# Design review of a nanobody against a Saccharibacteria glutaredoxin

The most distinctive residue of this site was a cysteine, the first of a Cys-Ala-Tyr-Cys motif, lying in a loop just ahead of a helix. It belonged to a glutaredoxin domain-containing protein from unclassified Candidatus Saccharibacteria, and the binder was a nanobody (VHH) of 125 residues. All structures and binding effects described here were computed, not measured.

Target sequence, possibly a single domain of the protein: MAKDITIYTTNTCAYCVMVKKWLTAKGKPYQEVNLDETPERAEEAYKISGQLAVPVTVVTKDDDQKEVIIGYNLAKLAPAVS

Starting nanobody: QVQLQESGGGLVQAGGSLRLSCAASGHTSSIKIMGWFRQAPGKEREFVGAILLSSGLTSYADSVKDRFTISRDNAKNTVYLEMNNLKPEDTAVYYCAAASPAMILHPAPEGWKYWGQGTQVTVSS

The two are predicted to dock like this:
Amino acid sequence: MAKDITIYTTNTCAYCVMVKKWLTAKGKPYQEVNLDETPERAEEAYKISGQLAVPVTVVTKDDDQKEVIIGYNLAKLAPAVS
Amino acid sequence: QVQLQESGGGLVQAGGSLRLSCAASGHTSSIKIMGWFRQAPGKEREFVGAILLSSGLTSYADSVKDRFTISRDNAKNTVYLEMNNLKPEDTAVYYCAAASPAMILHPAPEGWKYWGQGTQVTVSS
Repeated sequence: MAKDITIYTTNTCAYCVMVKKWLTAKGKPYQEVNLDETPERAEEAYKISGQLAVPVTVVTKDDDQKEVIIGYNLAKLAPAVS
Repeated sequence: QVQLQESGGGLVQAGGSLRLSCAASGHTSSIKIMGWFRQAPGKEREFVGAILLSSGLTSYADSVKDRFTISRDNAKNTVYLEMNNLKPEDTAVYYCAAASPAMILHPAPEGWKYWGQGTQVTVSS
């Protein structure tokens, strides 16, 4: 069961828009970190994902375990946010 | 506008090393990330690796991990691709790319705004 959802994005990221729309359609609230607005947080996203790419979706579960989903990947996103 | 110029390509024997350079000019203060792609004959352009200019953090494709190293010289607006233990399958046109977001779209070519003309790397057996 997802406790918190954070997505790292940029202004020009179409896949980020698709992930956000999907989360909204599933009724899952999320916090957005827009790296064009806060570029200093890019290192944070890199440390979590191991990549310099967006979207990065971080799902924190009720047991505080985190799942990191890179890209528009519904096969991973759907189980993670359930 | 940003212009990118690659150099350092050529012919090298398998197991050898080669260093590519990419010099950026123009409005370089607007770019935050630089990277390398390559395109082999008959294949799609593929991501090789990227470097965040502010911190020097790097990310690499699995196929080149542990063999290739990206570095930067911010004073010269230049990034480098050091390629070691080269294999015939590394033969490609190598492209330098740059983008203004601190991270790019899931390392697909369409997330990169500026591109160089490419430099040929040929690895013979």

Residues are numbered sequentially along each chain, without an antibody numbering scheme. Each mutant was made from the incumbent, the best design at that point, and all edits were to the nanobody.

1. Ala102Pro/Met103Leu changed adjacent residues in CDR3. Neither had assignable contacts, because the starting design could not be placed reliably on the target. The pair was predicted to be deleterious, and the starting design remained the incumbent. The mutant had no dependable placement either, so contacts could not explain the result.

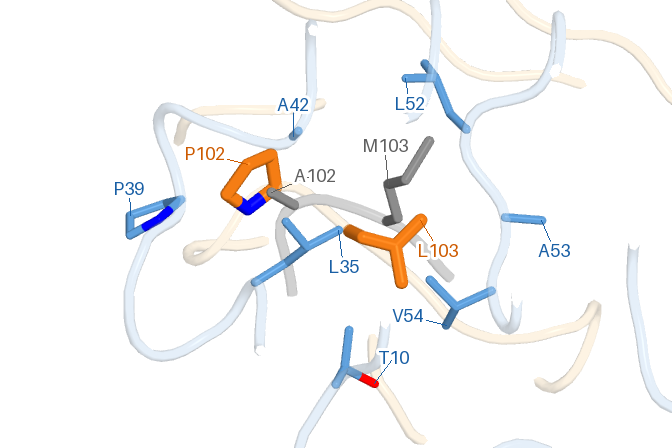
Ala102Pro/Met103Leu, with old side chains in gray, new ones in orange, and target residues including Leu35, Pro39, Ala42 and Leu52 in blue. In every panel, a dashed line is a polar contact in that particular model; only those that persist from model to model count as bonds in the text.

2. Leu105Glu/Ala108Arg put charges at two nonpolar CDR3 positions, whose contacts were likewise unknown. By the model, this mutant was more likely to bind, and it became the incumbent. A defined complex emerged, in which Glu105 lay against target Cys13, Ala14 and Tyr15 and hydrogen-bonded to the backbone of Ala14 and Tyr15. Arg108 also rested on target Tyr15. The first turn of a helix exposes backbone NH groups that suit a carboxylate, which may have helped, although the edits were not tested separately.

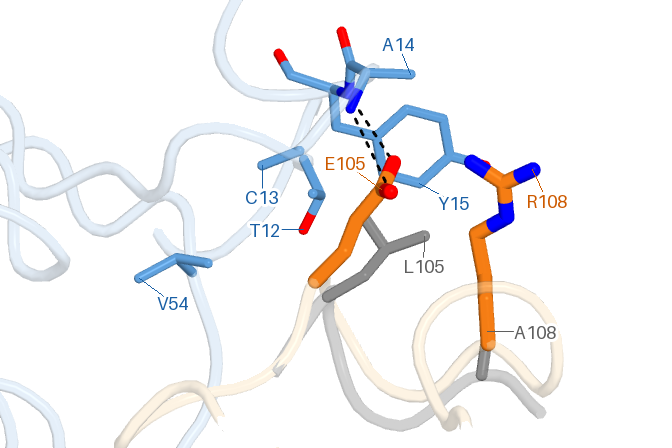
Leu105Glu/Ala108Arg beside target Thr12, Cys13, Ala14, Tyr15 and Val54.

3. Glu105Val replaced the glutamate that met target Cys13, Ala14 and Tyr15 at the start of that helix. The edit was expected to reduce affinity and was dropped. The nanobody no longer had a well-defined position on the target. Valine is short and branches close to the backbone, so it probably lacked the reach to lie along the cysteine motif.

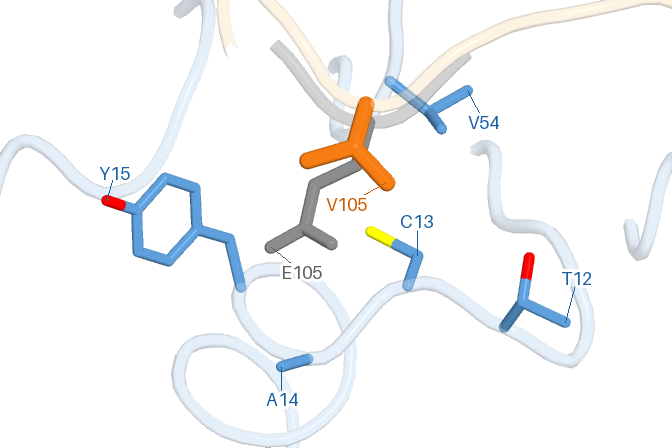
Glu105Val with target Cys13, Ala14 and Tyr15, along with Thr12 and Val54.

4. Leu57Val shortened a CDR2 side chain that rested on Glu43 and Tyr46, on one face of another target helix. It was predicted to destabilize the complex, and Leu57 stayed. No reliable binding geometry was found for the mutant. Leucine's extra length may have been needed to cover the tyrosine ring and the nonpolar stem of the glutamate.

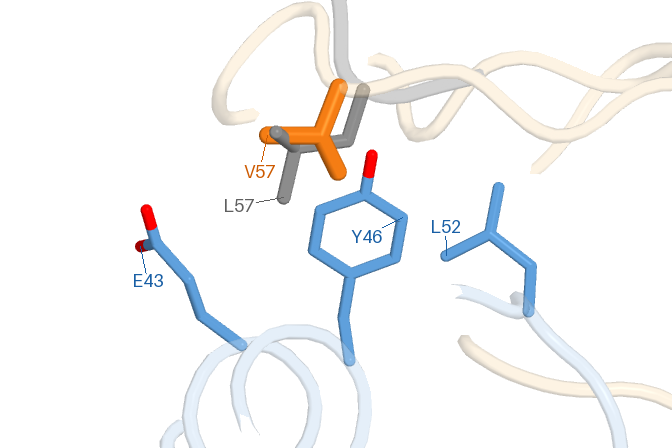
Leu57Val near target Glu43, Tyr46 and Leu52.

5. Met103Ser/Glu105Gln altered two parts of the CDR3 interface. Met103 occupied a hydrophobic pocket formed by target Leu35, Ala42, Ala45, Tyr46, Leu52 and Val54, while Glu105 bonded to the backbone of target Ala14 and Tyr15. The mutant was far less likely to bind, by the model, and was set aside. It could not be placed with confidence. Serine would have left the pocket largely empty, a plausible cause, but its effect could not be separated from the loss of charge at position 105.

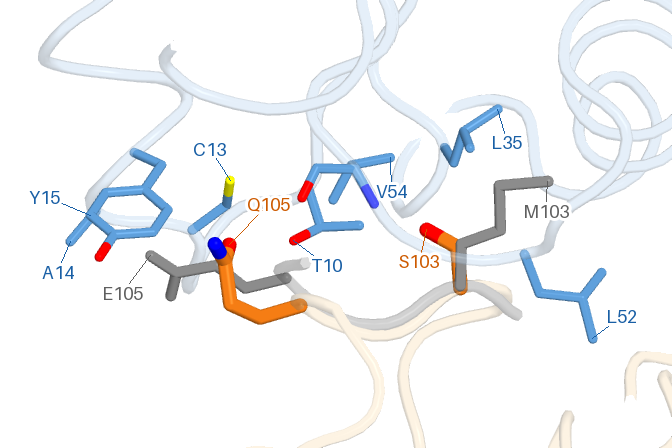
Met103Ser/Glu105Gln among target residues including Cys13, Tyr15, Leu35, Leu52 and Val54.

6. Pro101Ser/Ile104Val edited CDR3 on either side of Met103. Pro101 only grazed target Thr10, Thr12 and Asp36, and Ile104 made backbone-to-backbone hydrogen bonds with target Leu52 and Val54. The pair was expected to enhance affinity greatly, and both edits entered the incumbent. Ser101 sat against target Thr10 and hydrogen-bonded to Asp36, Val104 kept the backbone pairing, and Glu105 lost its packing against target Ala14. The new bond from hydroxyl to carboxylate offered the most visible explanation, though removing proline's constraint or trimming residue 104 could also have contributed.

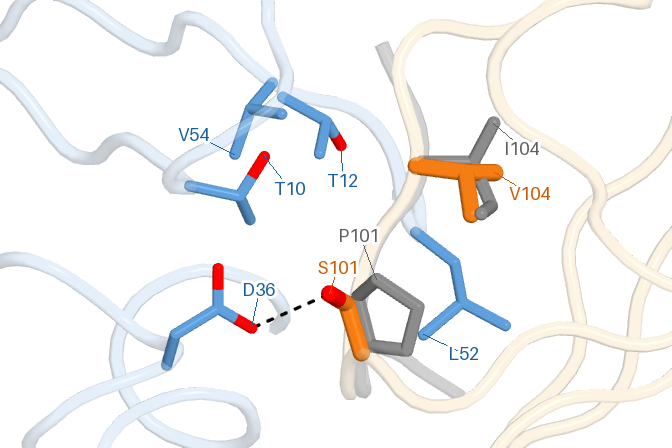
Pro101Ser/Ile104Val with target Thr10, Thr12, Asp36, Leu52 and Val54.

7. Thr58Lys/Ser101Thr changed a CDR2 residue whose backbone hydrogen-bonded to target Tyr46, together with the serine that contacted target Thr10 and Asp36. The predicted effect was deleterious, so neither edit was kept. Lys58 preserved the backbone bond, whereas Thr101 stayed against Thr10 but lost the bond to Asp36. Threonine's added methyl may have turned its hydroxyl away from the carboxylate, although a cost from the lysine could not be excluded.

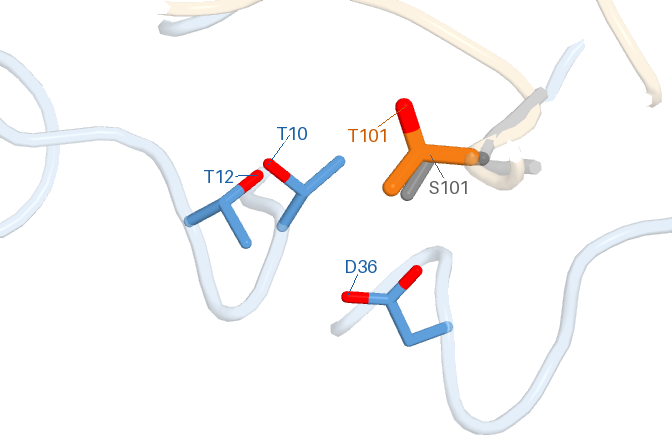
Ser101Thr next to target Thr10, Thr12 and Asp36.

8. Ser55Tyr/Met103His introduced two rings. Ser55 in CDR2 made only glancing contact with target Glu43, and Met103 filled the hydrophobic pocket, where it now also touched target Ala53. These edits were predicted to destabilize the complex severely and were discarded. Tyr55 merely brushed target Glu40 and Glu43. His103 remained in the pocket but lost contact with target Tyr46. Burying a polar imidazole among nonpolar side chains seemed the likelier problem, but neither edit was tried alone.

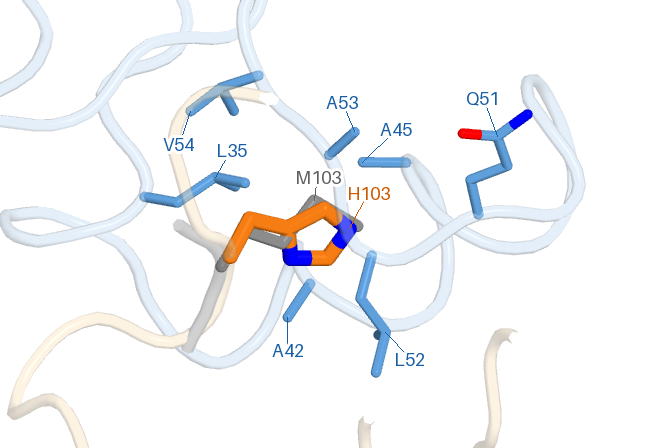
Met103His amid target Leu35, Ala42, Ala45 and the loop from Gln51 to Val54.

9. Lys32Ile/Ser59Gly involved both CDR1 and CDR2. Lys32 leaned on target Pro39, while Ser59 touched target Gln51 and hydrogen-bonded to the backbone of target Leu52. A large reduction in affinity was expected, and the incumbent stood. The model gave no trustworthy arrangement for this complex. Glycine has no hydroxyl to offer and makes a backbone more flexible, either of which might have mattered, as might the branched isoleucine at position 32.

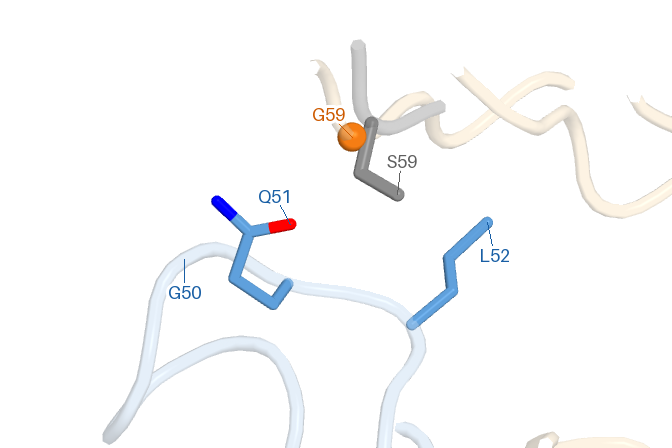
Ser59Gly alongside target Gly50, Gln51 and Leu52.

10. Met103Phe changed only the residue in the pocket between target Leu35, the helix carrying Ala42, Ala45 and Tyr46, and the loop from Leu52 to Val54. It was predicted to be strongly deleterious, and methionine was retained. Phe103 touched the same target residues, while binder Lys32 lost its contact with target Pro39. Hydrophobicity alone was apparently not enough. A rigid, wide ring probably fitted less well than a flexible thioether chain and may have shifted the neighbouring loops.

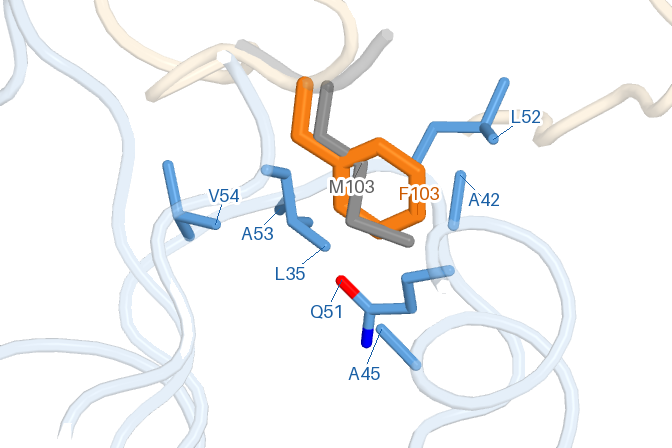
Met103Phe with target residues including Leu35, Ala42, Ala45, Leu52 and Val54.

11. Leu52Tyr enlarged the CDR2 leucine that lay against the target's own Leu52. By the model, binding became much less likely, and the edit was rejected. No convincing placement remained from which to read new contacts. Target Leu52 also lined the pocket around binder Met103, so a bulky phenol here could have crowded the centre of the interface.

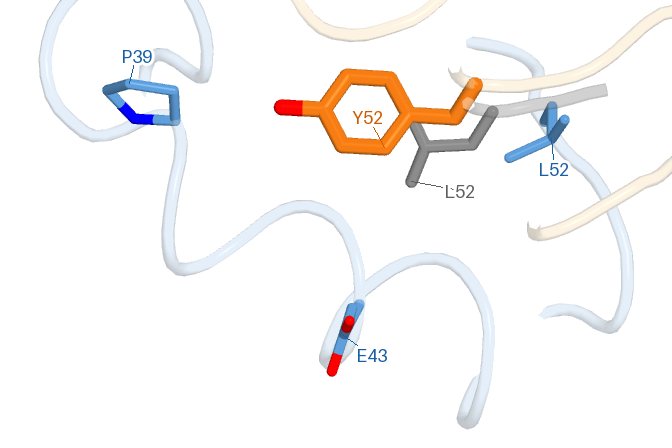
Binder Leu52Tyr near target Pro39, Glu43 and Leu52.

12. Leu57Trp/Ser101Asp replaced the leucine covering target Glu43 and Tyr46 and the serine that touched target Thr10 and bonded to Asp36. The combination was expected to reduce affinity sharply and went no further. Its binding geometry was uncertain. Aspartate would have set a negative charge beside target Asp36, and tryptophan might have been too large for the helix face, so either edit could have been responsible.

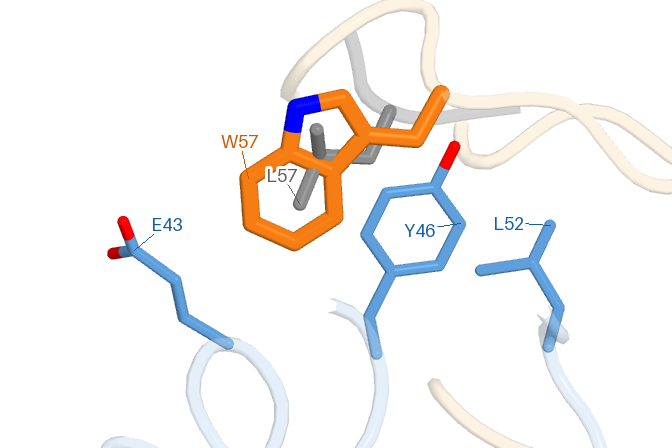
Leu57Trp with target Glu43, Tyr46 and Leu52.

13. Lys32Met removed the charge from the CDR1 side chain resting on target Pro39. The edit was predicted to be neutral, and the incumbent kept its lysine. Met32 made the same contact, which suggested that the proline ring was served by a flexible nonpolar stretch of side chain and that the terminal amine added little.

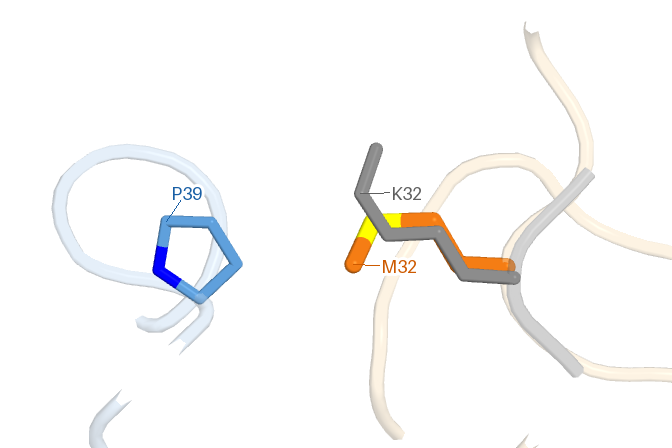
Lys32Met beside target Pro39.

14. Glu105Met exchanged the glutamate that lay against target Cys13 and Tyr15 and bonded to the backbone of Ala14 and Tyr15. The mutant was about as likely to bind as the incumbent, by the model, and was not adopted. Met105 made no such hydrogen bonds but packed along target Cys13, Ala14 and Tyr15. The carboxylate was therefore dispensable in this background, perhaps because nonpolar contact compensated. Taken with the earlier valine mutant, this pointed to length and shape as the main requirements.

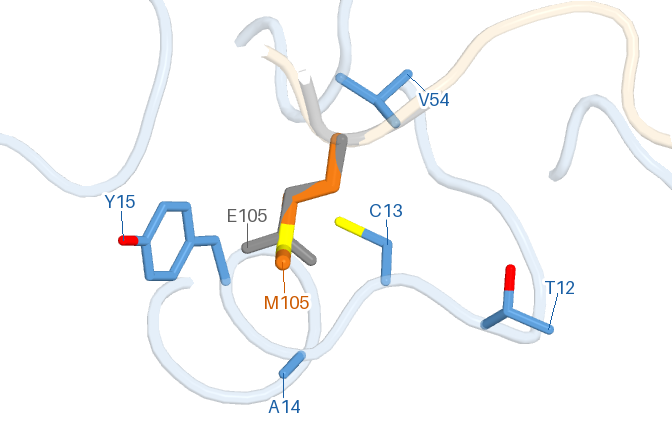
Glu105Met by target Thr12, Cys13, Ala14, Tyr15 and Val54.

15. His106Leu placed an aliphatic side chain at the CDR3 position touching target Ala53. It was predicted to stabilize the complex, and this mutant became the incumbent. Leu106 still contacted Ala53. Elsewhere, binder Ser55 settled against target Glu43 and Glu105 regained its packing with target Ala14, while binder Ile33 and Ser59 lost contact with target Leu52 and Gln51, respectively. Leucine probably suited the alanine's methyl group better than histidine had, though the small rearrangements may have shared in the gain.

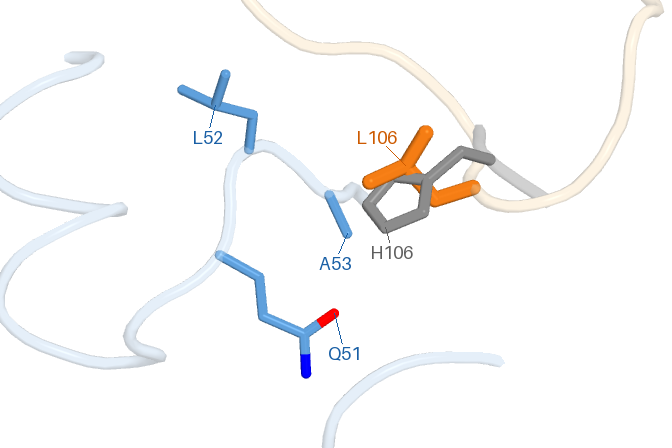
His106Leu next to target Gln51, Leu52 and Ala53.

16. Gly111Asn added a side chain to a CDR3 residue that only skimmed target Thr12. Affinity was expected to fall, so the glycine stayed. Asn111 remained just as marginal to Thr12, and binder Ile33 and Leu106 both gained contact with target Leu52. The contacts did not explain the loss. Glycine may have allowed a loop conformation that was less comfortable for asparagine.

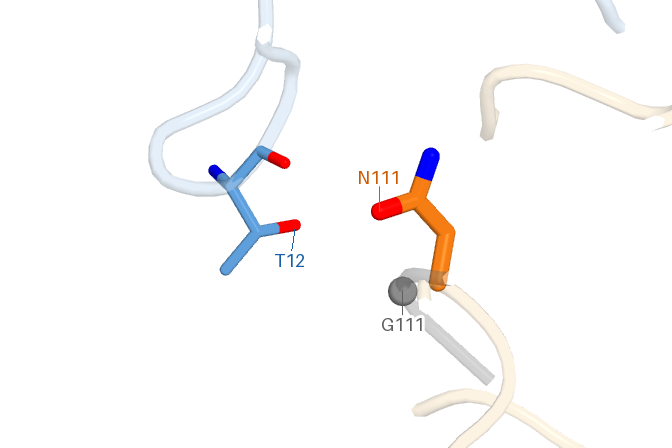
Gly111Asn near target Thr12.

17. Ser59Trp replaced the CDR2 serine that nestled against target Leu52 and hydrogen-bonded to its backbone. The model predicted a major destabilization of the complex, and the edit was dropped. The mutant could not be positioned reliably. An indole probably had too little room so close to the target loop, and, like the earlier glycine, it lacked serine's hydroxyl.

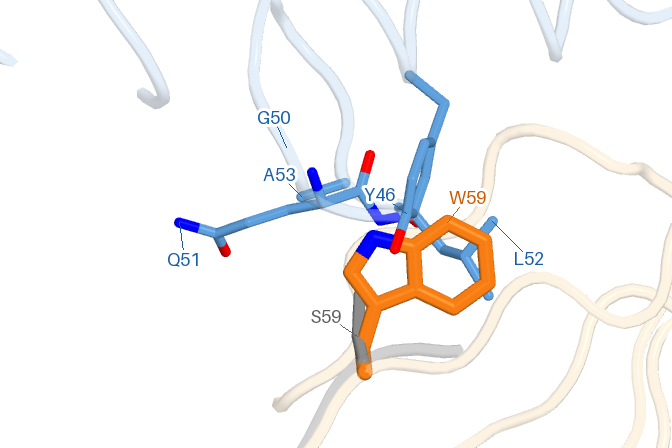
Ser59Trp, superimposed on the earlier design's pose, with target Tyr46 and the loop from Gly50 to Ala53.

18. Leu52Gly removed the CDR2 side chain that met target Leu52. This was predicted to be deleterious, and the leucine was kept. Gly52 scarcely reached the target leucine, so lost hydrophobic contact was the likely cost. Since tyrosine had also fared poorly, the position appeared to suit a medium-sized aliphatic residue.

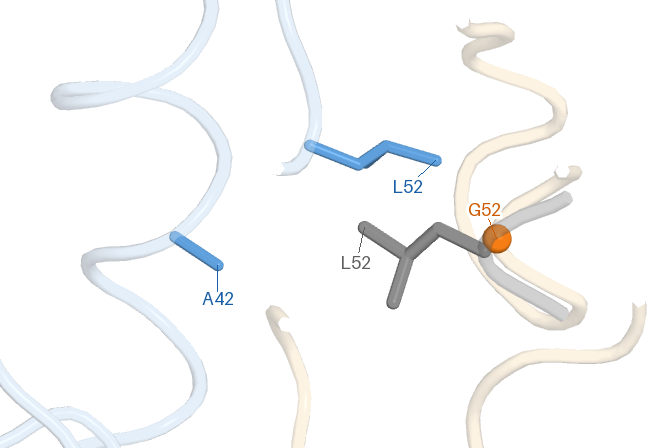
Binder Leu52Gly with target Ala42 and Leu52.

19. Ser55Leu/Pro107Leu changed a CDR2 serine lying against target Glu43 and a CDR3 proline with no consistent target contact. Predicted affinity was essentially unchanged, and the incumbent was retained. Leu55 still met Glu43, and Leu107 found no steady partner. Binder Ile33 and Leu106 gained contact with target Leu52, while Ala102 and Glu105 lost their packing against target Pro39 and Ala14, respectively. Both edited positions seemed tolerant, although opposing effects could have cancelled.

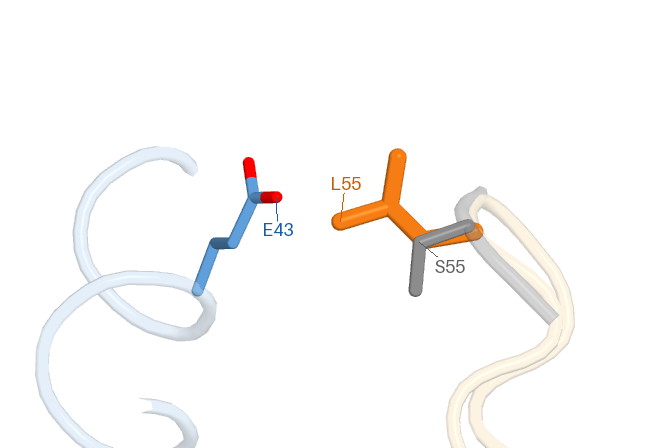
Ser55Leu beside target Glu43.

The best design overall was mutant 15, which carried Pro101Ser/Ile104Val/Leu105Glu/His106Leu/Ala108Arg, all in CDR3. By the model it was far more likely to bind than the starting nanobody, and its interface was predicted with confidence.

Final nanobody: QVQLQESGGGLVQAGGSLRLSCAASGHTSSIKIMGWFRQAPGKEREFVGAILLSSGLTSYADSVKDRFTISRDNAKNTVYLEMNNLKPEDTAVYYCAAASSAMVELPRPEGWKYWGQGTQVTVSS

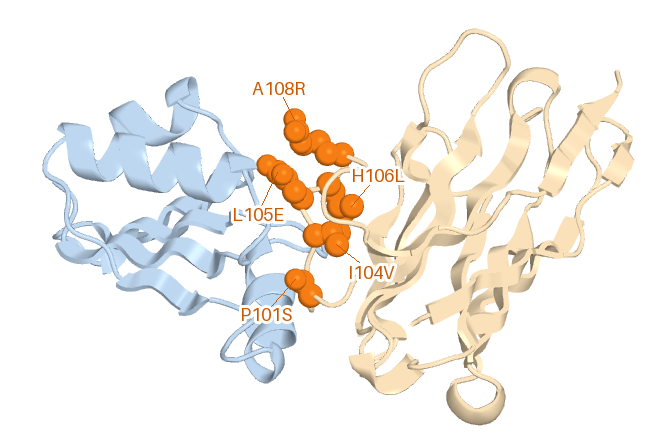
The whole final complex, with the target in pale blue, the nanobody in pale orange and the side chains that differ from the start as orange spheres.

The predictions favored a binder whose CDR3 paired its backbone, at position 104, with target Leu52 and Val54 and placed a flexible, hydrophobic methionine at 103 in the adjacent pocket. Around that core they favored serine at 101 to bond with target Asp36 and leucine at 106 against target Ala53. Position 105 called for a long side chain along the cysteine motif, with glutamate and methionine about equal. Arg108 covered target Tyr15, but its own contribution, like those of Ser101 and Val104, was never isolated. In CDR2, the preferred residues were leucines at 52 and 57, against target Leu52 and Tyr46, and a small hydrogen-bonding serine at 59.

The predictions argued against phenylalanine at 103, valine at 57 or 105, tyrosine or glycine at 52, tryptophan at 59 and asparagine at 111. Paired edits also cast doubt on leucine, serine or histidine at 103, threonine or aspartate at 101, tryptophan at 57 and glycine at 59. The periphery allowed some freedom, accepting methionine at 32 and leucines together at 55 and 107, though with no predicted gain.